Mutating a minibinder against a thioredoxin-like protein

The target is a thioredoxin-like protein from Flavobacterium.

Target sequence: MKTTAIVVLMLFAGSAFGQWQSDLKAAIKEASATDKKVLLYFTGGEDCENCIQLQQQVLETTEFLAYAREHFVLVRQDFLSKENLEENLLIVEKYNKDGFFPLVVIIGGNAKRIGQIGVYQNETPGQYIDKLRALAH

Starting binder: DEFLSEEEIEELREEMEEIKEEYVKEGGKPWDFFRAARIRFRGVSSRTFFRVAFPLYAEFIKIKEEQQ

Nothing was measured in a lab: every structure and every effect described here is a computed prediction.

Round 1 put tyrosine in place of Phe54, which lay on the binder's third helix against the target's Phe79, Leu85 and Leu89. Relative to the starting design, the mutation was likely neutral for binding and was not kept. Tyrosine hydrogen-bonded to the target's Leu80 backbone and reached Lys82 but left Leu89, perhaps an even trade.

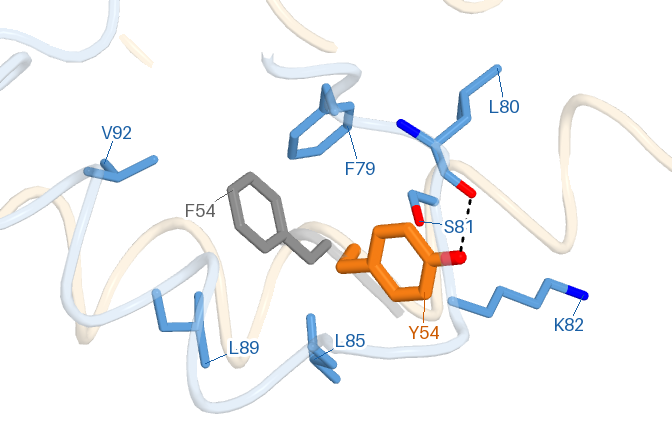
Tyrosine in place of Phe54 near target Phe79, Leu80 and Leu85, with the old side chain gray, the new one orange and target residues blue. Here and below, any dashes link polar atoms that lie close in one sampled model; the text follows the consensus of the predictions, so the two can differ.

Round 2 tried proline in place of third-helix Ala58, which only grazed the target's Leu80. The predicted verdict was a loss. No reliable complex emerged, probably because proline disrupts a helix's backbone hydrogen bonds.

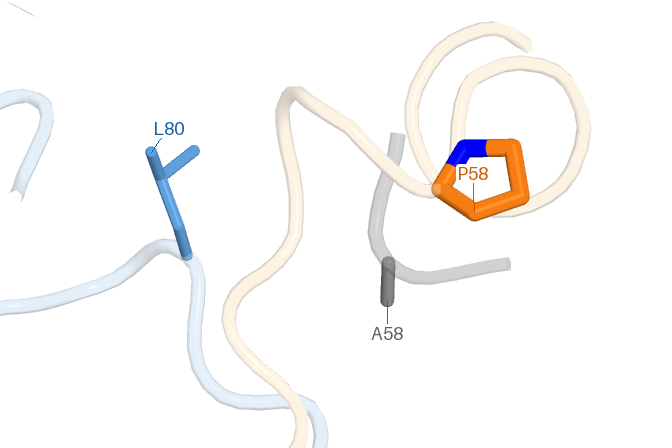
Proline in place of Ala58, near target Leu80.

Round 3 paired lysine in place of Arg47 with threonine in place of Tyr57, both on the third helix. Arg47 had touched the target's Glu93, while Tyr57 lay against Phe79 and Leu80 and hydrogen-bonded to the Gly44 backbone. The pair was a predicted setback, leaving the binder's placement uncertain. Threonine lacks tyrosine's reach, though either mutation could have been responsible.

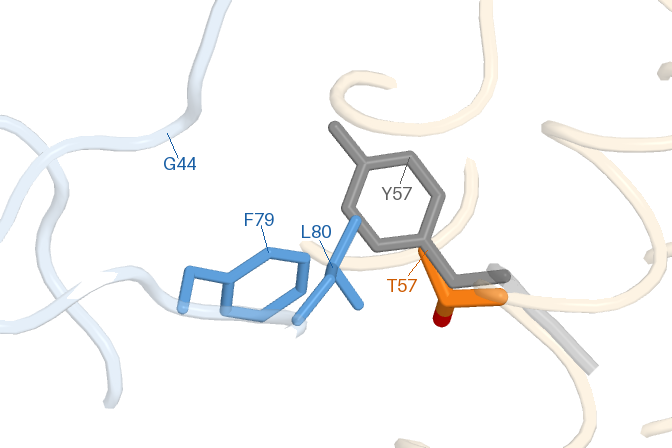
Threonine in place of Tyr57, near target Gly44, Phe79 and Leu80.

Round 4 used tyrosine in place of Trp31 and isoleucine in place of Ser46. On the second helix, Trp31 had touched the target's Gly44, Asp47, Cys48 and Phe101; on the third, Ser46 hydrogen-bonded to its Lys97 backbone. The computed effect was positive, making this the running best. Tyr31 kept those neighbors, added Leu80 and hydrogen-bonded to the Phe101 backbone. Ile46 gave up serine's bond but nestled against the target's Val92, Glu93, Lys97 and Gly99. The added polar anchor, the wider nonpolar contact or both may have helped.

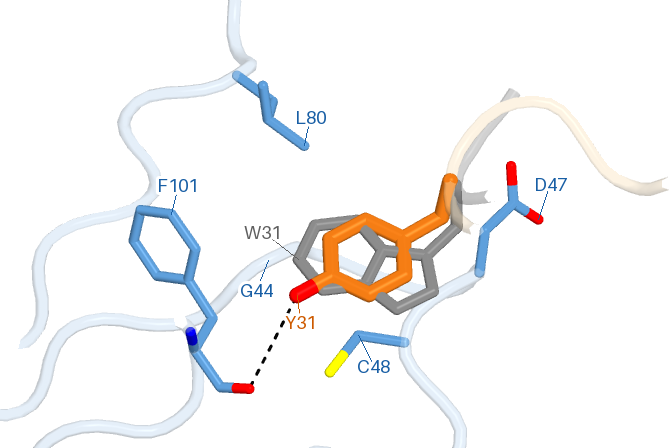
Tyrosine in place of Trp31, near target Asp47, Cys48 and Phe101.

Round 5 brought arginine in place of second-helix Phe34, which touched the target's Leu80, and methionine in place of third-helix Arg51, which formed a salt bridge with its Glu86. In the prediction, the pair appeared to impair binding severely. No dependable arrangement was found, plausibly because a charge entered a nonpolar patch while a salt bridge vanished.

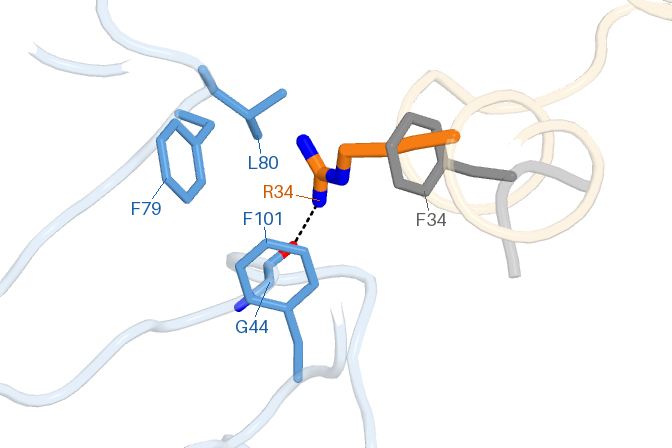
Arginine in place of Phe34, near target Phe79, Leu80 and Phe101.

Round 6 combined histidine in place of Tyr31, aspartate in place of Ile46 and tyrosine in place of Phe50. The first two positions held the contacts from round 4, and third-helix Phe50 touched the target's Phe79, Leu89 and Phe101. This was probably a much worse binder, with no trustworthy modelled complex. All three mutations added polarity at largely nonpolar contacts, and none could be singled out.

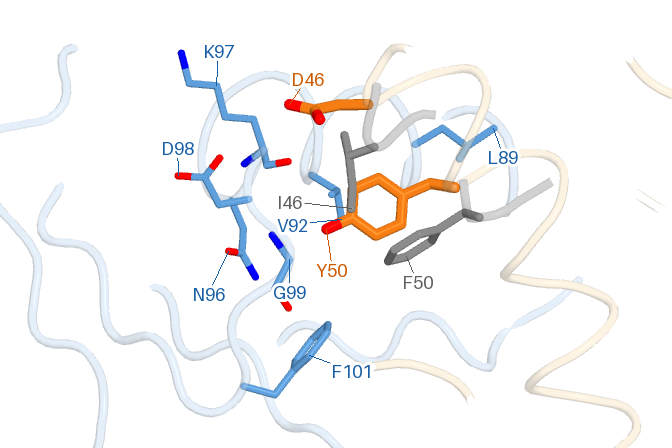
Tyrosine in place of Phe50 and aspartate in place of Ile46, near target Leu89, Val92 and Lys97.

Round 7 placed glutamate in place of second-helix Arg38, which hydrogen-bonded to the backbone of the target's Lys97 and Asp98 and leaned on Phe100. Relative to the running best, this was predicted to be highly detrimental, and the binder found no settled position. Arginine can donate hydrogen bonds to backbone carbonyls; glutamate cannot, and Asp98 may also have repelled it.

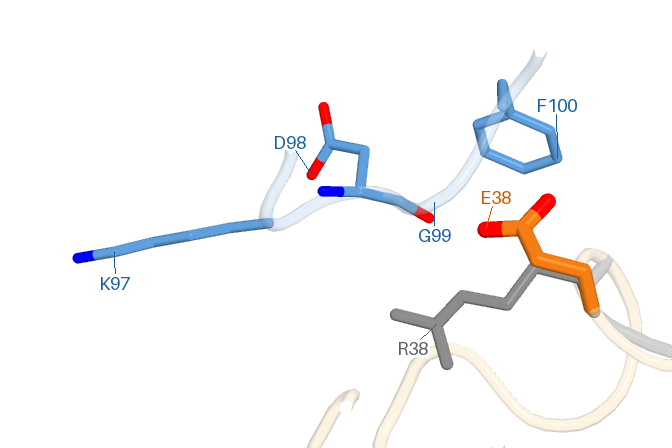
Glutamate in place of Arg38, laid onto the earlier pose near target Lys97, Asp98 and Phe100.

Round 8 tested tyrosine in place of second-helix Ile39, a neighbor of the target's Phe100. The computed verdict was neutral, so isoleucine stayed. Tyrosine touched the same residue, and its ring apparently added nothing.

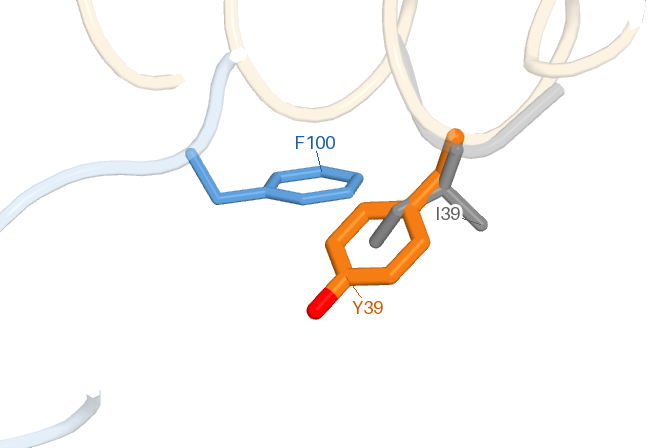
Tyrosine in place of Ile39, near target Phe100.

Round 9 joined isoleucine in place of Phe34, beside the target's Leu80, with aspartate in place of Ile46, beside its Val92, Glu93, Lys97 and Gly99. Together they were a large predicted setback, yielding no credible complex. Aspartate would sit poorly by nonpolar Val92 and acidic Glu93, but here too it was not tested alone.

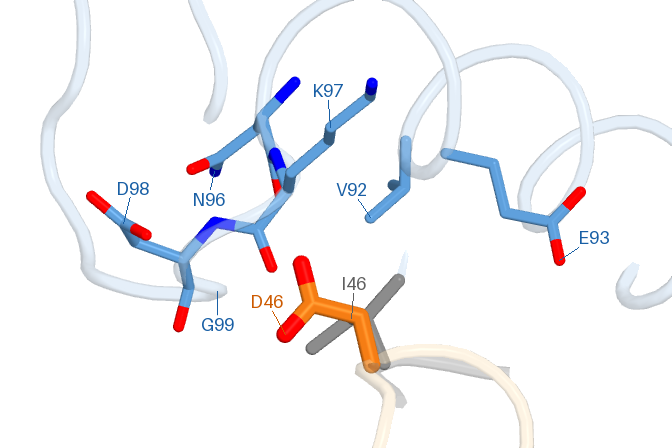
Aspartate in place of Ile46, laid onto the earlier pose near target Val92, Glu93 and Lys97.

Round 10 put glutamate in place of Ala58, which had no lasting target contact. The predicted effect was positive, and this became the running best. Glu58 reached the target's Lys82, suggesting a benefit from the longer side chain, its opposite charge or both. Elsewhere, the binder's Arg42 met the target's Phe100, while binder Arg47 left Glu93.

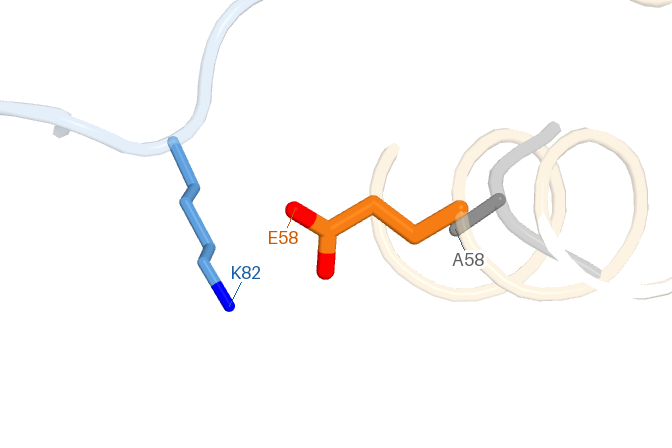
Glutamate in place of Ala58, near target Lys82.

Round 11 introduced tyrosine in place of Lys29, phenylalanine in place of Tyr31 and lysine in place of Ile39. Lys29, in a binder loop, had formed a salt bridge with the target's Glu49; Tyr31 touched Gly44, Asp47, Cys48 and Phe101, and Ile39 touched Phe100. Modelled binding appeared to suffer greatly, with no clear docking. The lost salt bridge, the missing hydroxyl at 31 and the new charge at 39 were all possible causes.

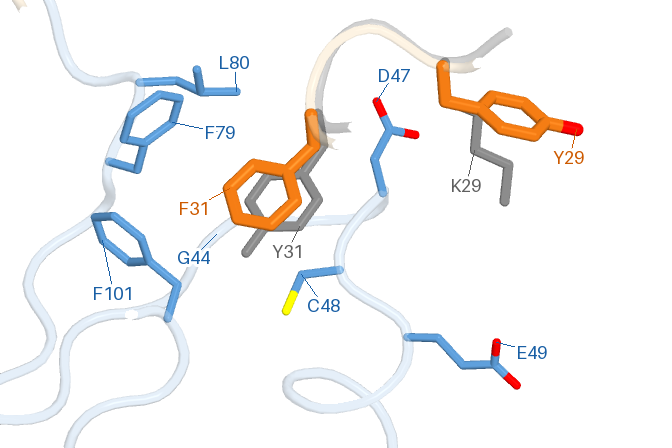
Phenylalanine in place of Tyr31 and tyrosine in place of Lys29, near target Asp47, Glu49 and Phe101.

Round 12 used histidine in place of Tyr31, alanine in place of Arg42 and proline in place of Phe50. Tyr31 sat as before, the loop residue Arg42 touched the target's Phe100, and Phe50 met its Leu89, Val92 and Phe101. The prediction was a much worse binder that could not be placed reliably. Proline may have distorted the third helix, though the other mutations could also have contributed.

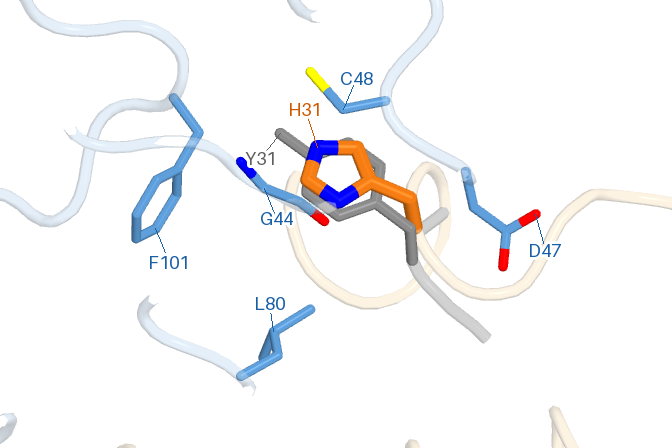
Histidine in place of Tyr31, near target Asp47, Cys48 and Phe101.

Round 13 tried tyrosine in place of Arg38, which held the target's Lys97 and Asp98 backbone, and methionine in place of Phe50, beside its Leu89, Val92 and Phe101. The pair was likely very detrimental to predicted binding, and no convincing complex formed. Given round 7, losing arginine's hydrogen bonds was the leading suspect.

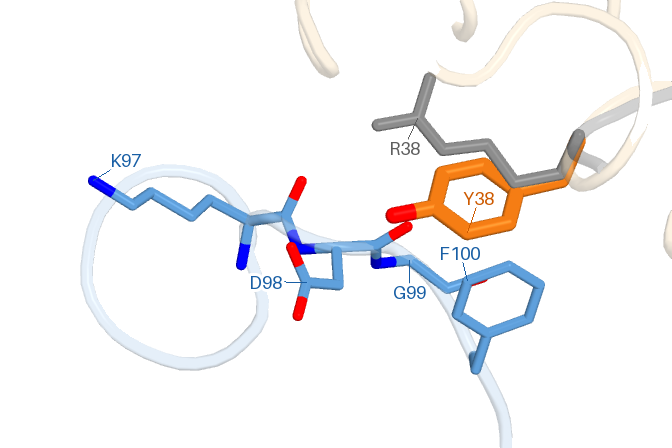
Tyrosine in place of Arg38, laid onto the earlier pose near target Lys97, Asp98 and Phe100.

Round 14 set tryptophan in place of Arg38 and methionine in place of Arg42, both of which had touched the target's Phe100. The computed verdict was a heavy loss, with the docking unresolved. A large ring probably could not replace Arg38's bonds to the target backbone, although the mutation at 42 clouded the comparison.

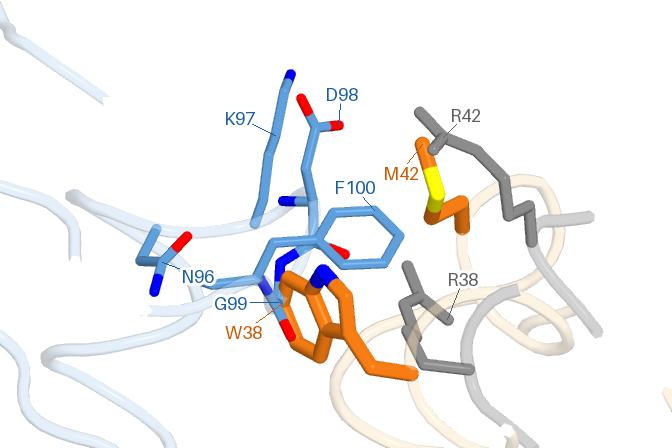
Tryptophan in place of Arg38 and methionine in place of Arg42, laid onto the earlier pose near target Asp98 and Phe100.

Round 15 paired tyrosine in place of Phe34, now just brushing the target's Phe101, with leucine in place of Phe50, beside its Leu89, Val92 and Phe101. This was a predicted improvement and became the running best. Tyr34 lay against the target's Phe79 and Phe101 and hydrogen-bonded to the Gly99 backbone, while Leu50 kept only Leu89. The smaller leucine may have made room for tyrosine, but their contributions were not separated.

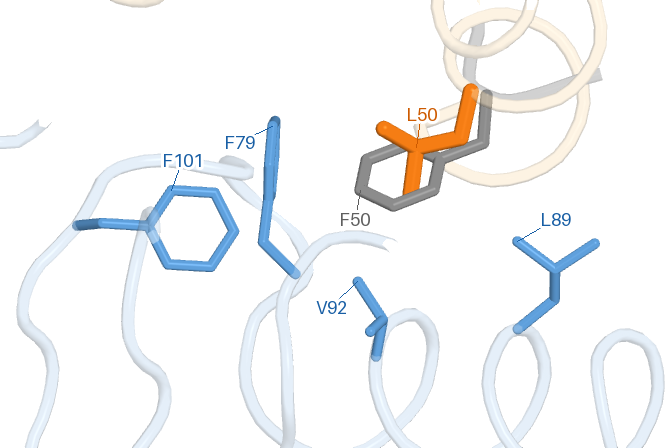
Leucine in place of Phe50, near target Phe79, Leu89, Val92 and Phe101.

Round 16 put serine in place of Phe54, which touched the target's Phe79, Leu80 and Leu85. The predicted effect was neutral, and serine was not adopted. It scarcely reached Leu80, so the ring's contacts were apparently dispensable.

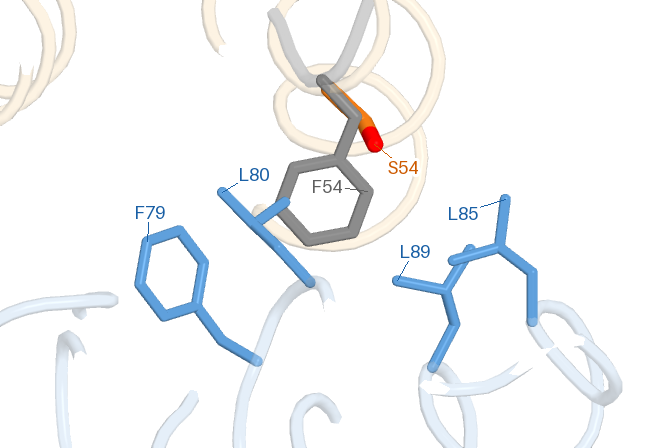
Serine in place of Phe54, near target Phe79, Leu80 and Leu85.

Round 17 tested methionine in place of Leu50, beside the target's Leu89, and leucine in place of Glu58, by now in a salt bridge with its Lys82. The pair appeared to leave computed binding unchanged and was set aside. Met50 touched the target's Phe79 and Leu89, and Leu58 still met Lys82. Either reach mattered more than charge at 58, or methionine offset the lost bridge.

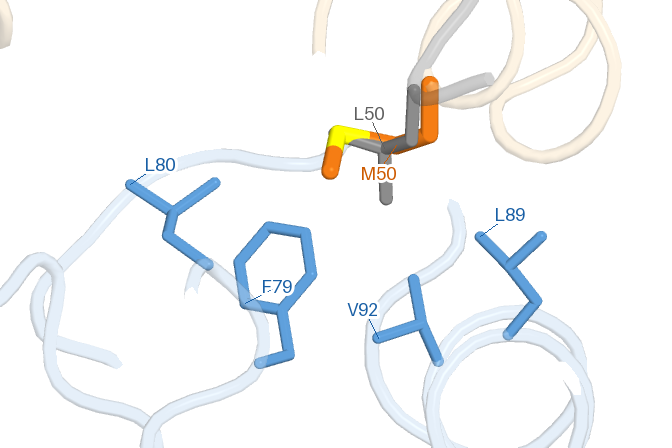
Methionine in place of Leu50, near target Phe79 and Leu89.

Round 18 combined lysine in place of Arg40, isoleucine in place of Phe54 and alanine in place of Glu66. Phe54 touched the target's Phe79, Leu80 and Leu85, whereas second-helix Arg40 and third-helix Glu66 had no steady target contact. The prediction was a better binder, and all three were kept. Ile54 retained only Phe79 and Leu80, and the other two stayed clear of the target, so the contacts did not explain the gain.

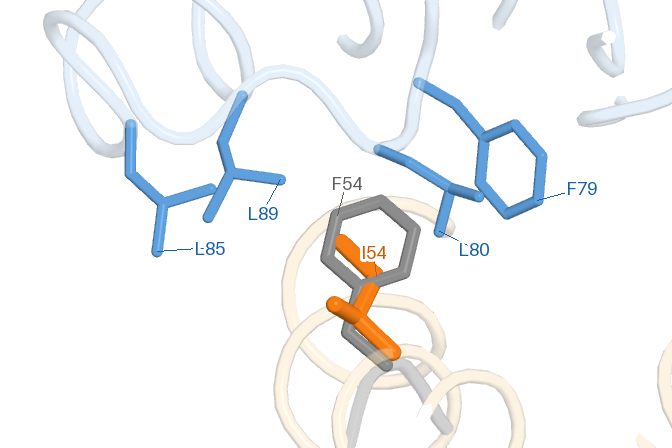
Isoleucine in place of Phe54, near target Phe79, Leu80 and Leu85.

That design was the overall best, with a confidently modelled interface and far better predicted binding than the start. It carried Tyr31, Tyr34, Lys40, Ile46, Leu50, Ile54, Glu58 and Ala66.

Final binder: DEFLSEEEIEELREEMEEIKEEYVKEGGKPYDFYRAARIKFRGVSIRTFLRVAIPLYEEFIKIKEAQQ

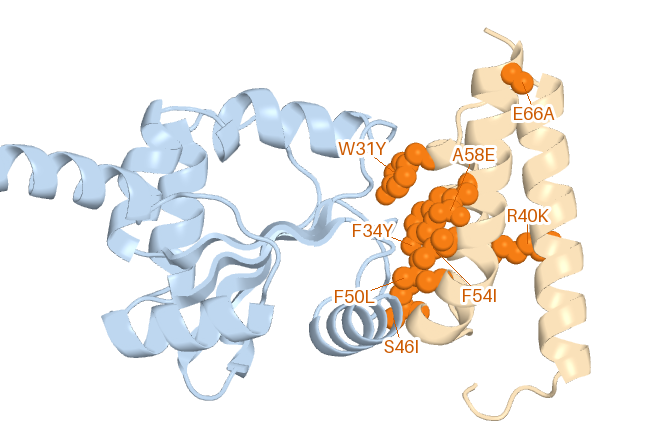
The final complex, with the target pale blue, the binder pale orange and side chains that differ from the start as orange spheres.

The predictions favored a binder that hydrogen-bonded to the target's backbone from Lys97 to Phe101. Binder Arg38, holding Lys97 and Asp98, had the clearest support, with Tyr34 bonding to Gly99 and Tyr31 to Phe101. They also favored nonpolar side chains at binder positions 46 and 50, over the target's Val92 and Leu89, with Tyr57 against its Phe79 and Leu80. Position 58 did well with a side chain long enough to reach the target's Lys82, and binder Arg47 and Arg51 complemented its Glu86 and Glu93. Position 54 was tolerant, and 39 accepted tyrosine. The predictions argued against replacing Arg38 and against proline in the third helix. On the weaker evidence of combined mutations, they also disfavored charge at 34 or 46 and the loss of tyrosine at 31 or 57.